Designing a minibinder against a Pseudomonas DUF2513 protein

The surface this binder covers is an exposed strand that mixes hydrophobic and acidic side chains, with a glycine-rich loop nearby and a little of a helix. It belongs to a DUF2513 domain-containing protein from an unclassified Pseudomonas, and the sequence used may be just one domain of that protein.

Target: MRRDMDLMRLVVLEVEKDHQGPNTLIEYEDFDHHMVIDGFTAAEVEYHLRLAIQSKFFEIPGNAGGLYIFSGLTPAGHDFADSVRDEKIWKMTKEGALKAGGFTFELLGQLAKGLVKQQLEKHTGVAL

Starting binder, 88 residues: SDELFEEMASFVARKLGYRRVAVLPIVLRNEKGEWVGGALFTLENERGEIIQVRLFKDNGIYDVAILDGDSLAKAKFTKEELRELVSQ

Computed backbone of the complex, before any changes:
């Protein structure tokens, strides 16, 4: 199964959206009925949730690694979510990463920050 | 909080030689897409080893998982089945 960066984005954003507070855990169990993402199968969604866990985007409470239980996003997960939330920035970030010869989450974050800086300079007319 | 959550966590702690050290609320979606609530209990033995008991209730059914980094066991109980179990 191939990694799809659009699905990586959508999975992380869904967990961020579903998180109800700093003291409440969230669990995902049934991918046929929960975290259903248009254009992707349940198996693809679960695989990308596992990739996001391996990328250290989610905080796992104690010894609960046997199930998909999260206390929230890690700082790295938040940085990724912030970098990919805007669809226009995301589209440009993907194009930049493909031109650079591939994807790393650090590269995506750096490209997204640079694109935001360029947009601010364009709107304000001030070099940052 | 559900009294049977507390009783089940205490039952597991007693049977396995652990003590409860923490509890956190947990949520997940049911088949209707509604958020249902539960609890994650953290248990510790005298050697400092950790297991966790995750419980939620949906439509009168108690879903129980015992975790040690990988899932040890999962089972579903009616209220009466769970009452009978924890009374032992």
């Amino acid at each position: 199964m191939r990694r799809d960066m659009d699905l990586m984005r959508l999975v992380v954003l869904e967990v961020e959206k579903d998180h109800q507070g700093p003291n409440t855990l969230i669990e995902y169990e049934d991918f046929d009925h929960h975290m259903v993402i248009d254009g992707f199968t349940a198996a693809e969604v679960e695989y990308h949730l596992r990739l996001a866990i391996q990328s250290k985007f989610f905080e796992i409470p104690g010894n609960a690694g046997g199930l998909y239980i999260f206390s929230g996003l890690t700082p790295a997960g938040h940085d990724f979510a912030d970098s990919v939330r805007d669809e226009k920035i995301w589209k440009m970030t993907k194009e930049g990463a493909l031109k650079a010869g591939g994807f790393t989450f650090e590269l995506l974050g750096q490209l997204a920050k640079g694109l935001v800086k360029q947009q601010l300079e364009k709107h304000t007319g001030v070099a940052l | 909080s559900d009294e049977l959550f507390e009783e089940m966590a205490s039952f597991v702690a007693r049977k396995l030689g652990y003590r409860r050290v923490a509890v956190l609320p947990i949520v997940l979606r049911n088949e209707k897409g509604e958020w249902v609530g539960g609890a994650l209990f953290t248990l510790e033995n005298e050697r400092g080893e950790i297991i966790q008991v995750r419980l939620f209730k949906d439509n009168g059914i108690y879903d129980v998982a015992i975790l040690d980094g990988d899932s040890l066991a999962k089972a579903k109980f009616t209220k009466e089945e769970l009452r009978e179990l924890v009374s032992q």

The binder's first strand pairs with the target's through backbone hydrogen bonds, from binder P25 and V27 to target L25 and E27. Its third and fourth strands meet the target loop running from G62 to L67. A script picks each change and applies it to the incumbent, the best design so far. Every structure and every effect on binding described here is calculated, and none is measured.

1. The first candidate is R29Y. On the binder's first strand, R29 forms a salt bridge with target D18, rests against target H34 and hydrogen bonds to it through the backbone. Predicted affinity falls. Tyrosine keeps the H34 contacts but loses the salt bridge, which suggests that a positive charge facing D18 is useful.

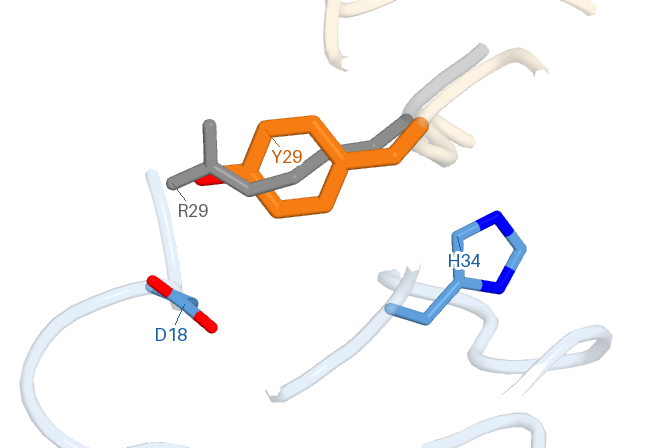
R29Y beside target D18 and H34, with the old side chain in gray, the new one in orange and target residues in blue. Throughout, dashed lines are the polar contacts of just the one model drawn; only those that persist from model to model count as bonds in the text.

2. N30G removes the side chain at the end of the same strand, where N30 makes a backbone hydrogen bond to target H34. The calculation favors it, and it becomes the incumbent. Glycine only grazes H34. Binder E31 no longer sits near the like charge of target D30, though binder R54 loses its salt bridge to target E29. A more flexible backbone may let the following loop escape that repulsion.

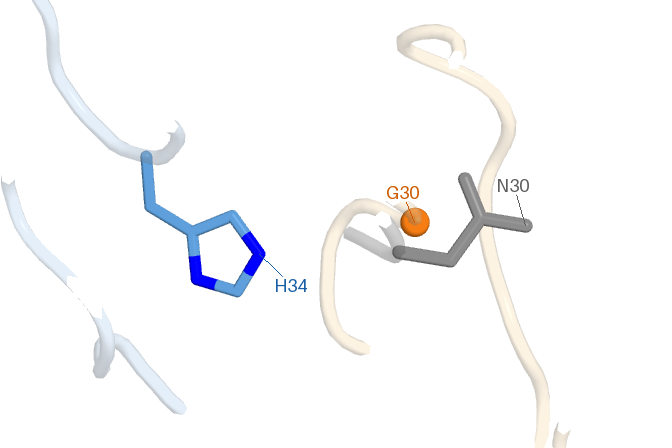
N30G shown with target H34.

3. D68L puts a hydrophobic side chain on the fourth strand, in place of an aspartate that just brushes target N63. This candidate is disfavored by the calculation. Leucine finds no lasting partner, binder I50 loses its hydrogen bond to N63, and binder Q52 stops nestling against target G62 and N63. The cost seems to come from unsettling the neighbors that hold the target loop.

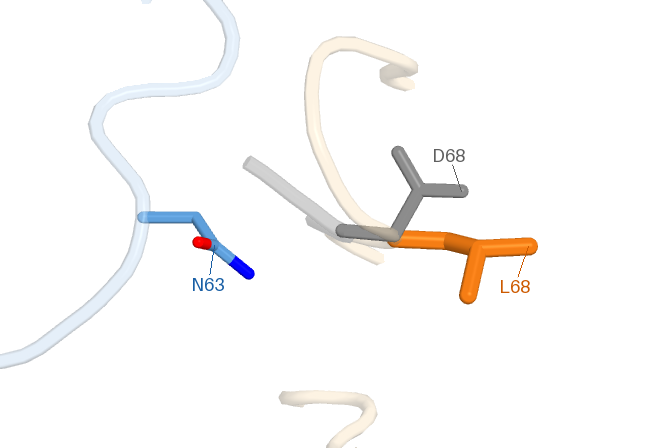
D68L shown with target N63.

4. D68S replaces that same aspartate, at the fringe of target N63, with serine. Predicted affinity stays about level, so D68 remains. Serine also skims N63, while nearby binder residues trade some loop contacts for others. The charge appears dispensable, and a small polar residue seems to suit the spot better than leucine.

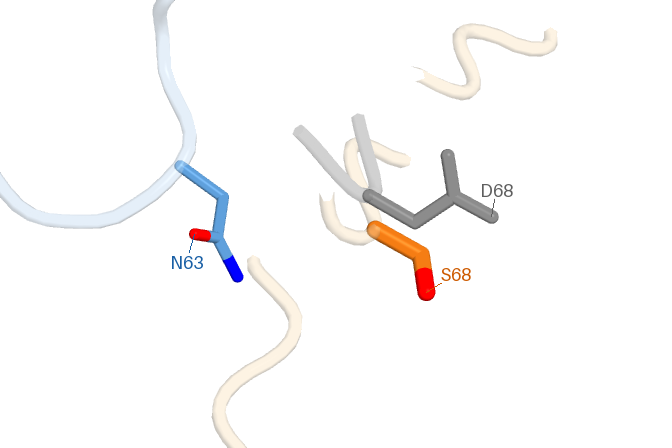
D68S next to target N63.

5. A73V enlarges a fifth-strand alanine that has no consistent contact with the target. The calculation shows no real preference, and the incumbent stands. Valine does not engage the target either, so the extra carbons probably have nothing to add to the interface.

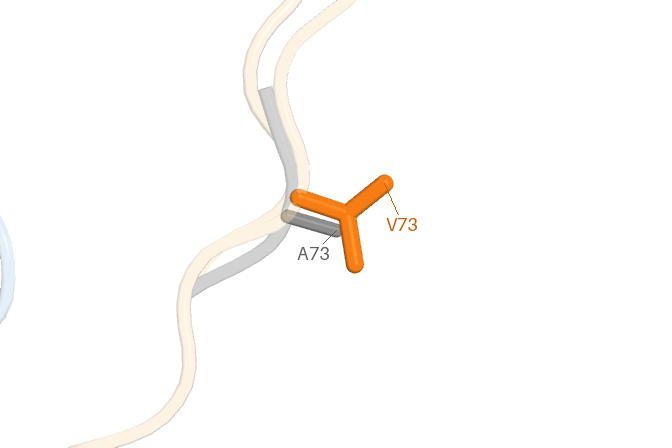
A73V, with no target residue close enough to be drawn.

6. F56S swaps out a third-strand phenylalanine that lies against target E27. Predicted affinity drops. Serine has no stable contact with the target, and although binder R54 regains its salt bridge to target E29, binder I50, Q52 and G69 all lose contacts with the glycine-rich loop. The ring may both cover E27 and support the binder's fit farther along the sheet.

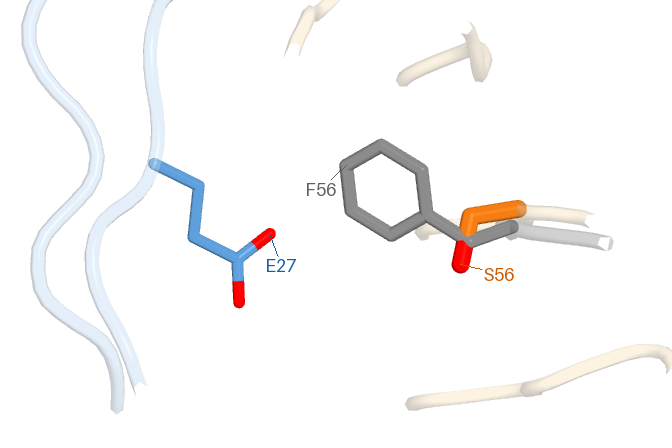
F56S shown with target E27.

7. Q52N shortens a third-strand side chain by one carbon. The glutamine leans on target G62 and N63 and hydrogen bonds to the backbone of N63 and A64. Predicted affinity rises, and the new incumbent carries N30G/Q52N. Asparagine bonds to the backbone of G62 and N63 instead. A loop with so few large side chains leaves its backbone accessible, and the shorter, less flexible amide plausibly meets it at a better distance.

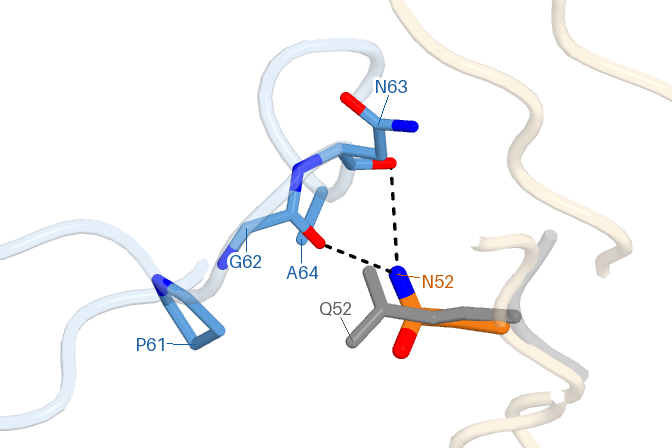
Q52N with target P61, G62, N63 and A64.

8. L67R brings a charge to the fourth strand, where the binder's leucine sits against target A64 and L67. The calculation strongly disfavors it. Arginine hydrogen bonds to the backbone of target G65 and lies along G65, G66 and L67, but binder I50 loses its bond to target N63 and binder N52 its bond to target G62. A long, charged side chain probably fits this small hydrophobic patch poorly and disturbs the loop.

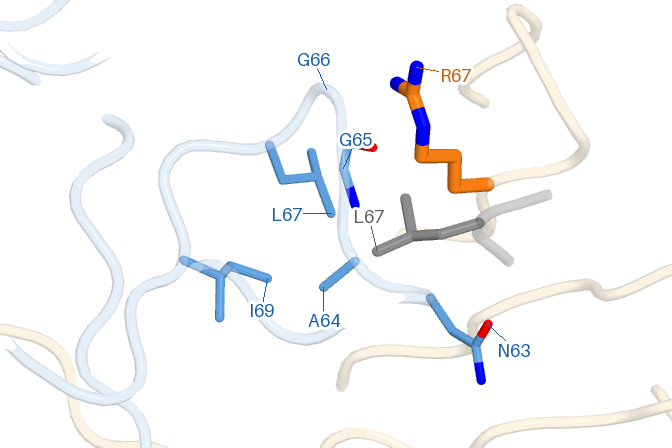
L67R among target N63, A64, G65, G66, L67 and I69.

9. L28D places an acid on the first strand, replacing a leucine that touches target E27 and H34. Predicted affinity hardly moves, and the change is not kept. Aspartate still contacts E27 and gains a hydrogen bond to H34, but it sits close to the negative charges of target E27 and E29. The bond and the repulsion may roughly cancel.

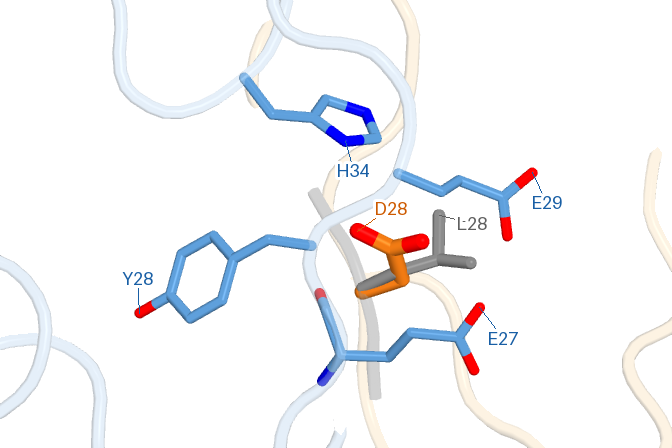
L28D with target E27, Y28, E29 and H34.

10. G69I adds a branched side chain to a binder loop, at a glycine in light contact with target N63, G65 and G66. The result is a fall in predicted affinity. Isoleucine only brushes N63, although binder D68 picks up a backbone hydrogen bond with G65. Glycine likely allows a close approach or a backbone shape that isoleucine cannot match.

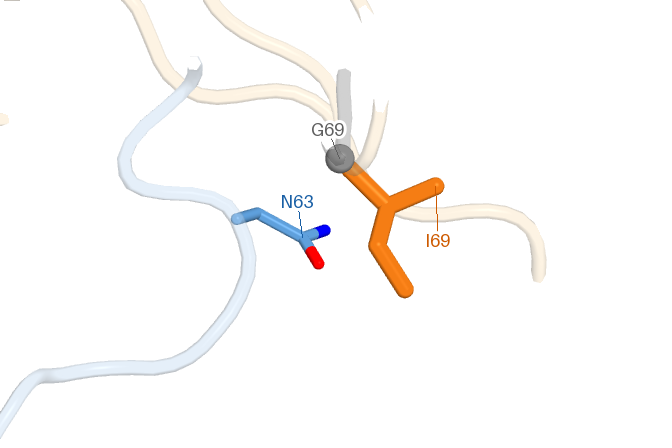
G69I shown with target N63.

11. E31D shortens an acidic residue in the loop after the first strand, where the glutamate rests on target H33. It is neither favored nor disfavored by the calculation, so E31 stays. Aspartate gives up H33 and comes near the like charge of target D30, while binder I26 gains contact with target I26. These shifts may offset each other, or simply matter little.

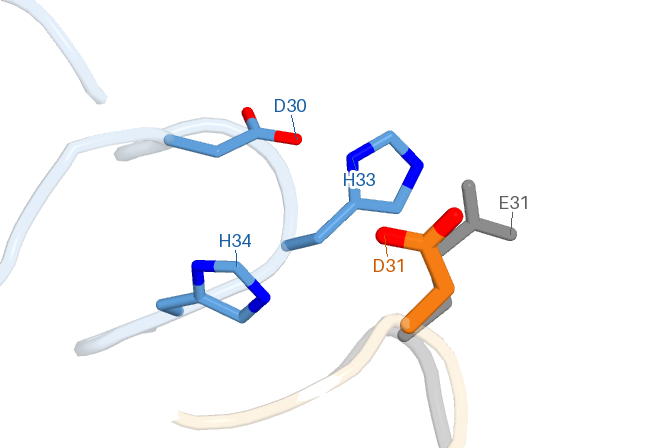
E31D with target D30, H33 and H34.

12. I26V trims one carbon from the middle of the first strand, where the binder's isoleucine fits against target L25, E27 and I69. Predicted affinity falls sharply. Valine keeps only the L25 contact, and binder N52 loses its hydrogen bond to target G62. The isoleucine's full reach seems necessary to fill the space between these target side chains.

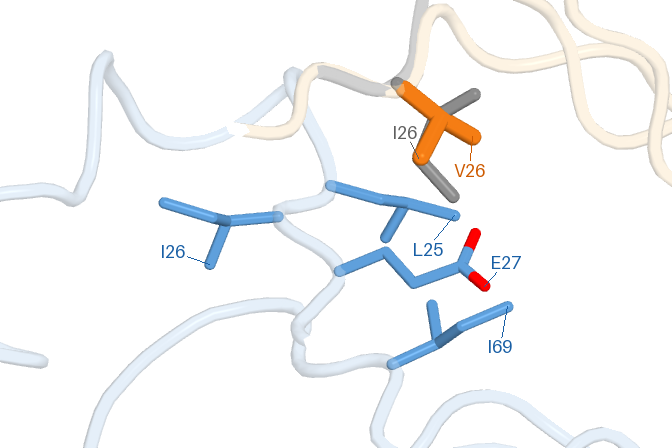
I26V with target L25, I26, E27 and I69.

13. R54Y exchanges a third-strand arginine, salt-bridged to target E27, for an aromatic residue. The calculation disfavors this by a wide margin. It cannot place the binder on the target with confidence, so there are no reliable new contacts to read. A rigid ring may crowd the interface, but that is a guess.

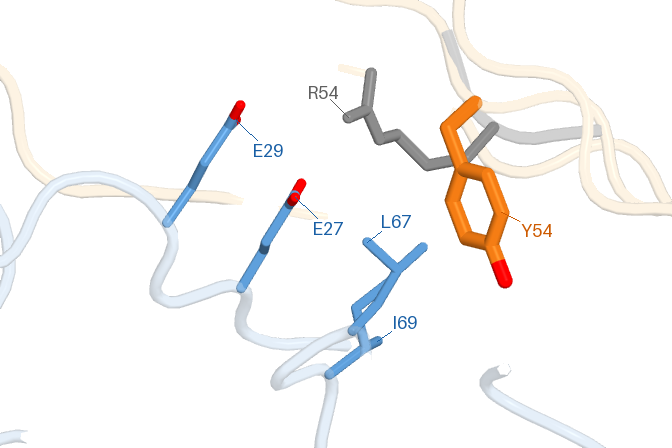
R54Y with target E27, E29, L67 and I69.

14. R54V replaces the same arginine, the partner of target E27, with a small hydrophobic residue. Predicted affinity is essentially unchanged, and the incumbent keeps R54. Valine makes only slight contact with target E27 and I69, and binder I26 gains contact with target I26. The salt bridge thus appears expendable, which points to tyrosine's shape, more than its lack of charge, as the earlier problem.

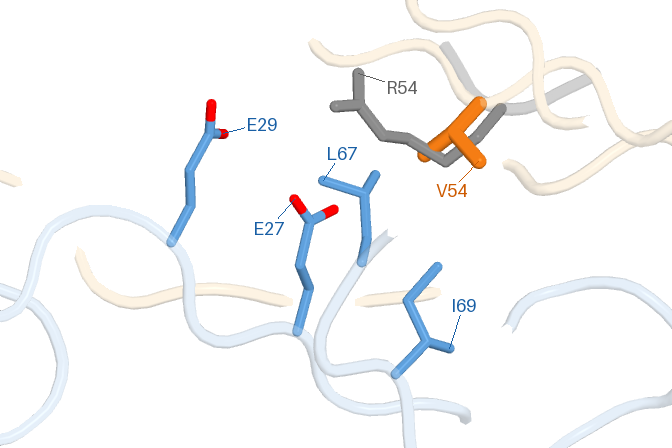
R54V beside target E27, E29, L67 and I69.

15. R29K substitutes lysine for the arginine that pairs with target D18 and makes a backbone hydrogen bond to target H34. The calculation rates the two about equally, so arginine stays. Lysine preserves both interactions and adds a salt bridge to target E14. Taken with the tyrosine result, this suggests that positive charge is what counts here, and either residue can supply it.

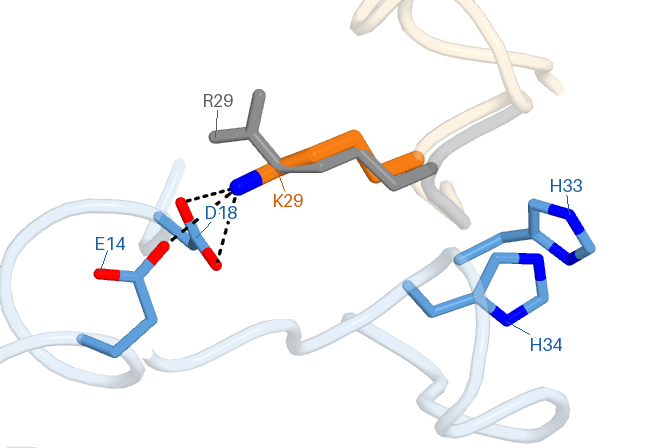
R29K with target E14, D18, H33 and H34.

16. P25L alters a first-strand proline that touches target T24 and shares a backbone hydrogen bond with target L25. Predicted affinity declines. Leucine keeps both interactions, so the local contacts do not explain the result. Farther away, binder I50 loses side-chain contact with target N63 and binder F56 with target E27, so proline's rigidity may help position the sheet.

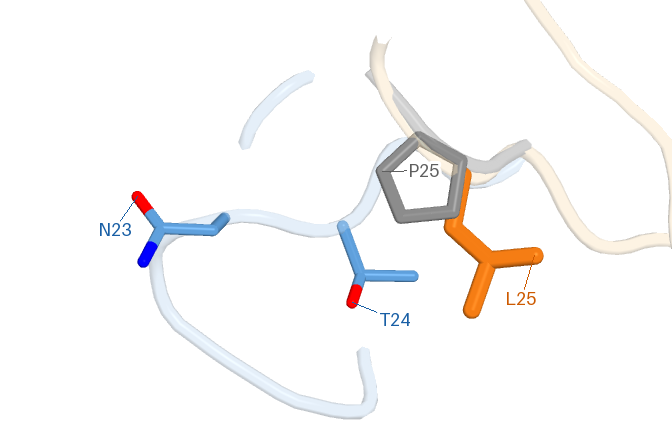
P25L with target N23 and T24.

17. L28K puts a positive charge in place of the first-strand leucine lying against target E27 and H34. The calculation favors the change, and it joins the incumbent. Lysine stays against E27 and forms a salt bridge with target E29. Binder P25, R29 and I50 each give up a contact, but complementing this acidic stretch apparently outweighs that. Aspartate, with the opposite charge, brought no such gain.

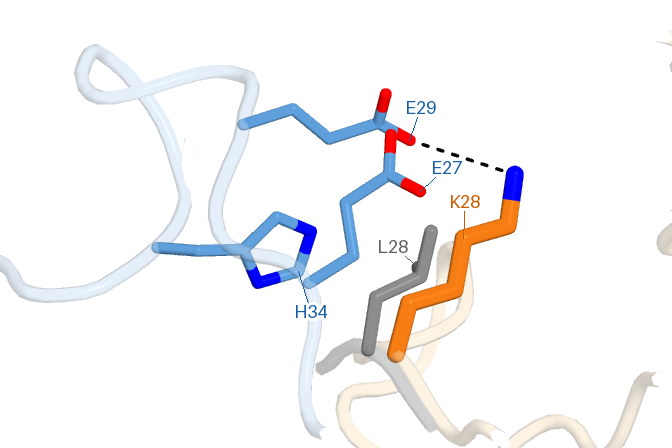
L28K with target E27, E29 and H34.

18. L67W sets tryptophan where the binder's leucine meets target A64, G65 and L67. Predicted affinity goes down. The ring keeps those contacts, reaches target N63 and I69 and hydrogen bonds to the N63 backbone, and binder K74 gains a salt bridge to target E29. Yet binder K28 loses contact with target E27, and the bonds from binder I50 to target N63 and binder N52 to target G62 disappear, as they did with arginine. A larger residue here seems to gain contacts at its neighbors' expense.

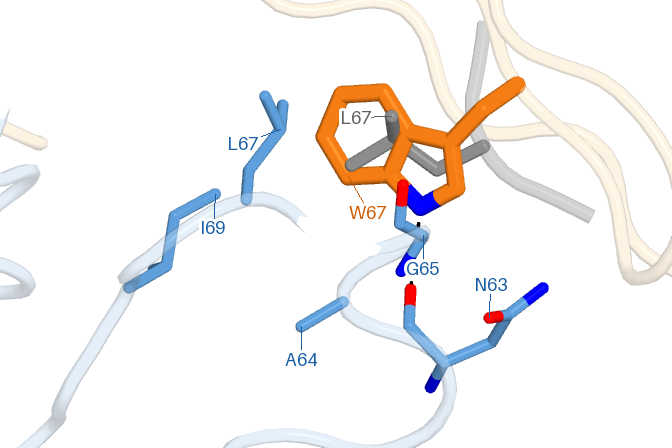
L67W among target N63, A64, G65, L67 and I69.

19. I26P introduces proline at the binder isoleucine that spans target L25, E27 and I69. This is heavily disfavored by the calculation. Like valine, proline retains only L25, and binder V27 loses contact with target T24. Binder R29 regains its bond to target H34, and binder R54 and K74 form salt bridges with target E29, without making up the loss. The missing hydrophobic reach is the likely cause, perhaps compounded by proline distorting the strand.

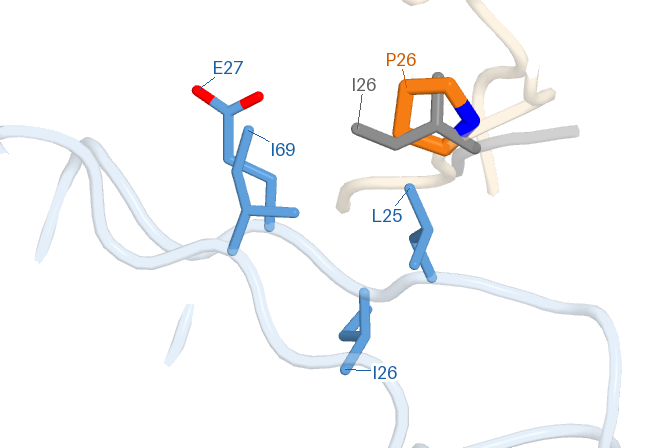
I26P beside target L25, I26, E27 and I69.

The best design overall is candidate 17, which carries L28K/N30G/Q52N. Its predicted affinity is far higher than the starting binder's, and its interface is modelled with confidence.

Final binder: SDELFEEMASFVARKLGYRRVAVLPIVKRGEKGEWVGGALFTLENERGEIINVRLFKDNGIYDVAILDGDSLAKAKFTKEELRELVSQ

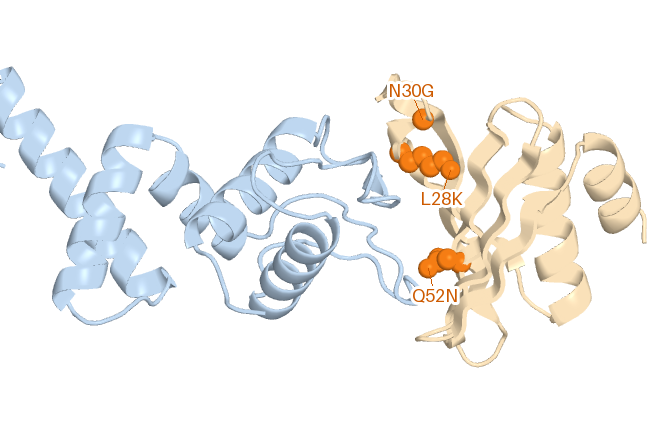
The whole final complex, with the target in pale blue, the binder in pale orange and side chains that differ from the start as orange spheres.

For this target, the predictions favor a binder that pairs with the exposed strand through the backbones of P25 and V27 and covers it with well-fitted side chains. Binder position 26 wants isoleucine to reach target L25, E27 and I69, and both shorter replacements carry a large predicted cost. Proline at binder position 25 and phenylalanine at 56 are worth keeping. Binder L24, W35 and L40 also cover this surface in the model, though they are untested.

Around the target's acids, the predictions favor lysine at binder position 28, facing E29, and arginine or lysine at 29, facing D18, with glycine following at 30. Not every salt bridge appears necessary, since binder position 54 accepts valine as well as arginine, though not tyrosine.

At the glycine-rich loop, the calculation prefers a close fit to extra bulk. That means asparagine at binder position 52 to bond with the backbone of target G62 and N63, leucine at 67, a small polar residue at 68 and glycine at 69. Avoid larger side chains that disturb the hydrogen bonds to this loop, even when they make new contacts of their own.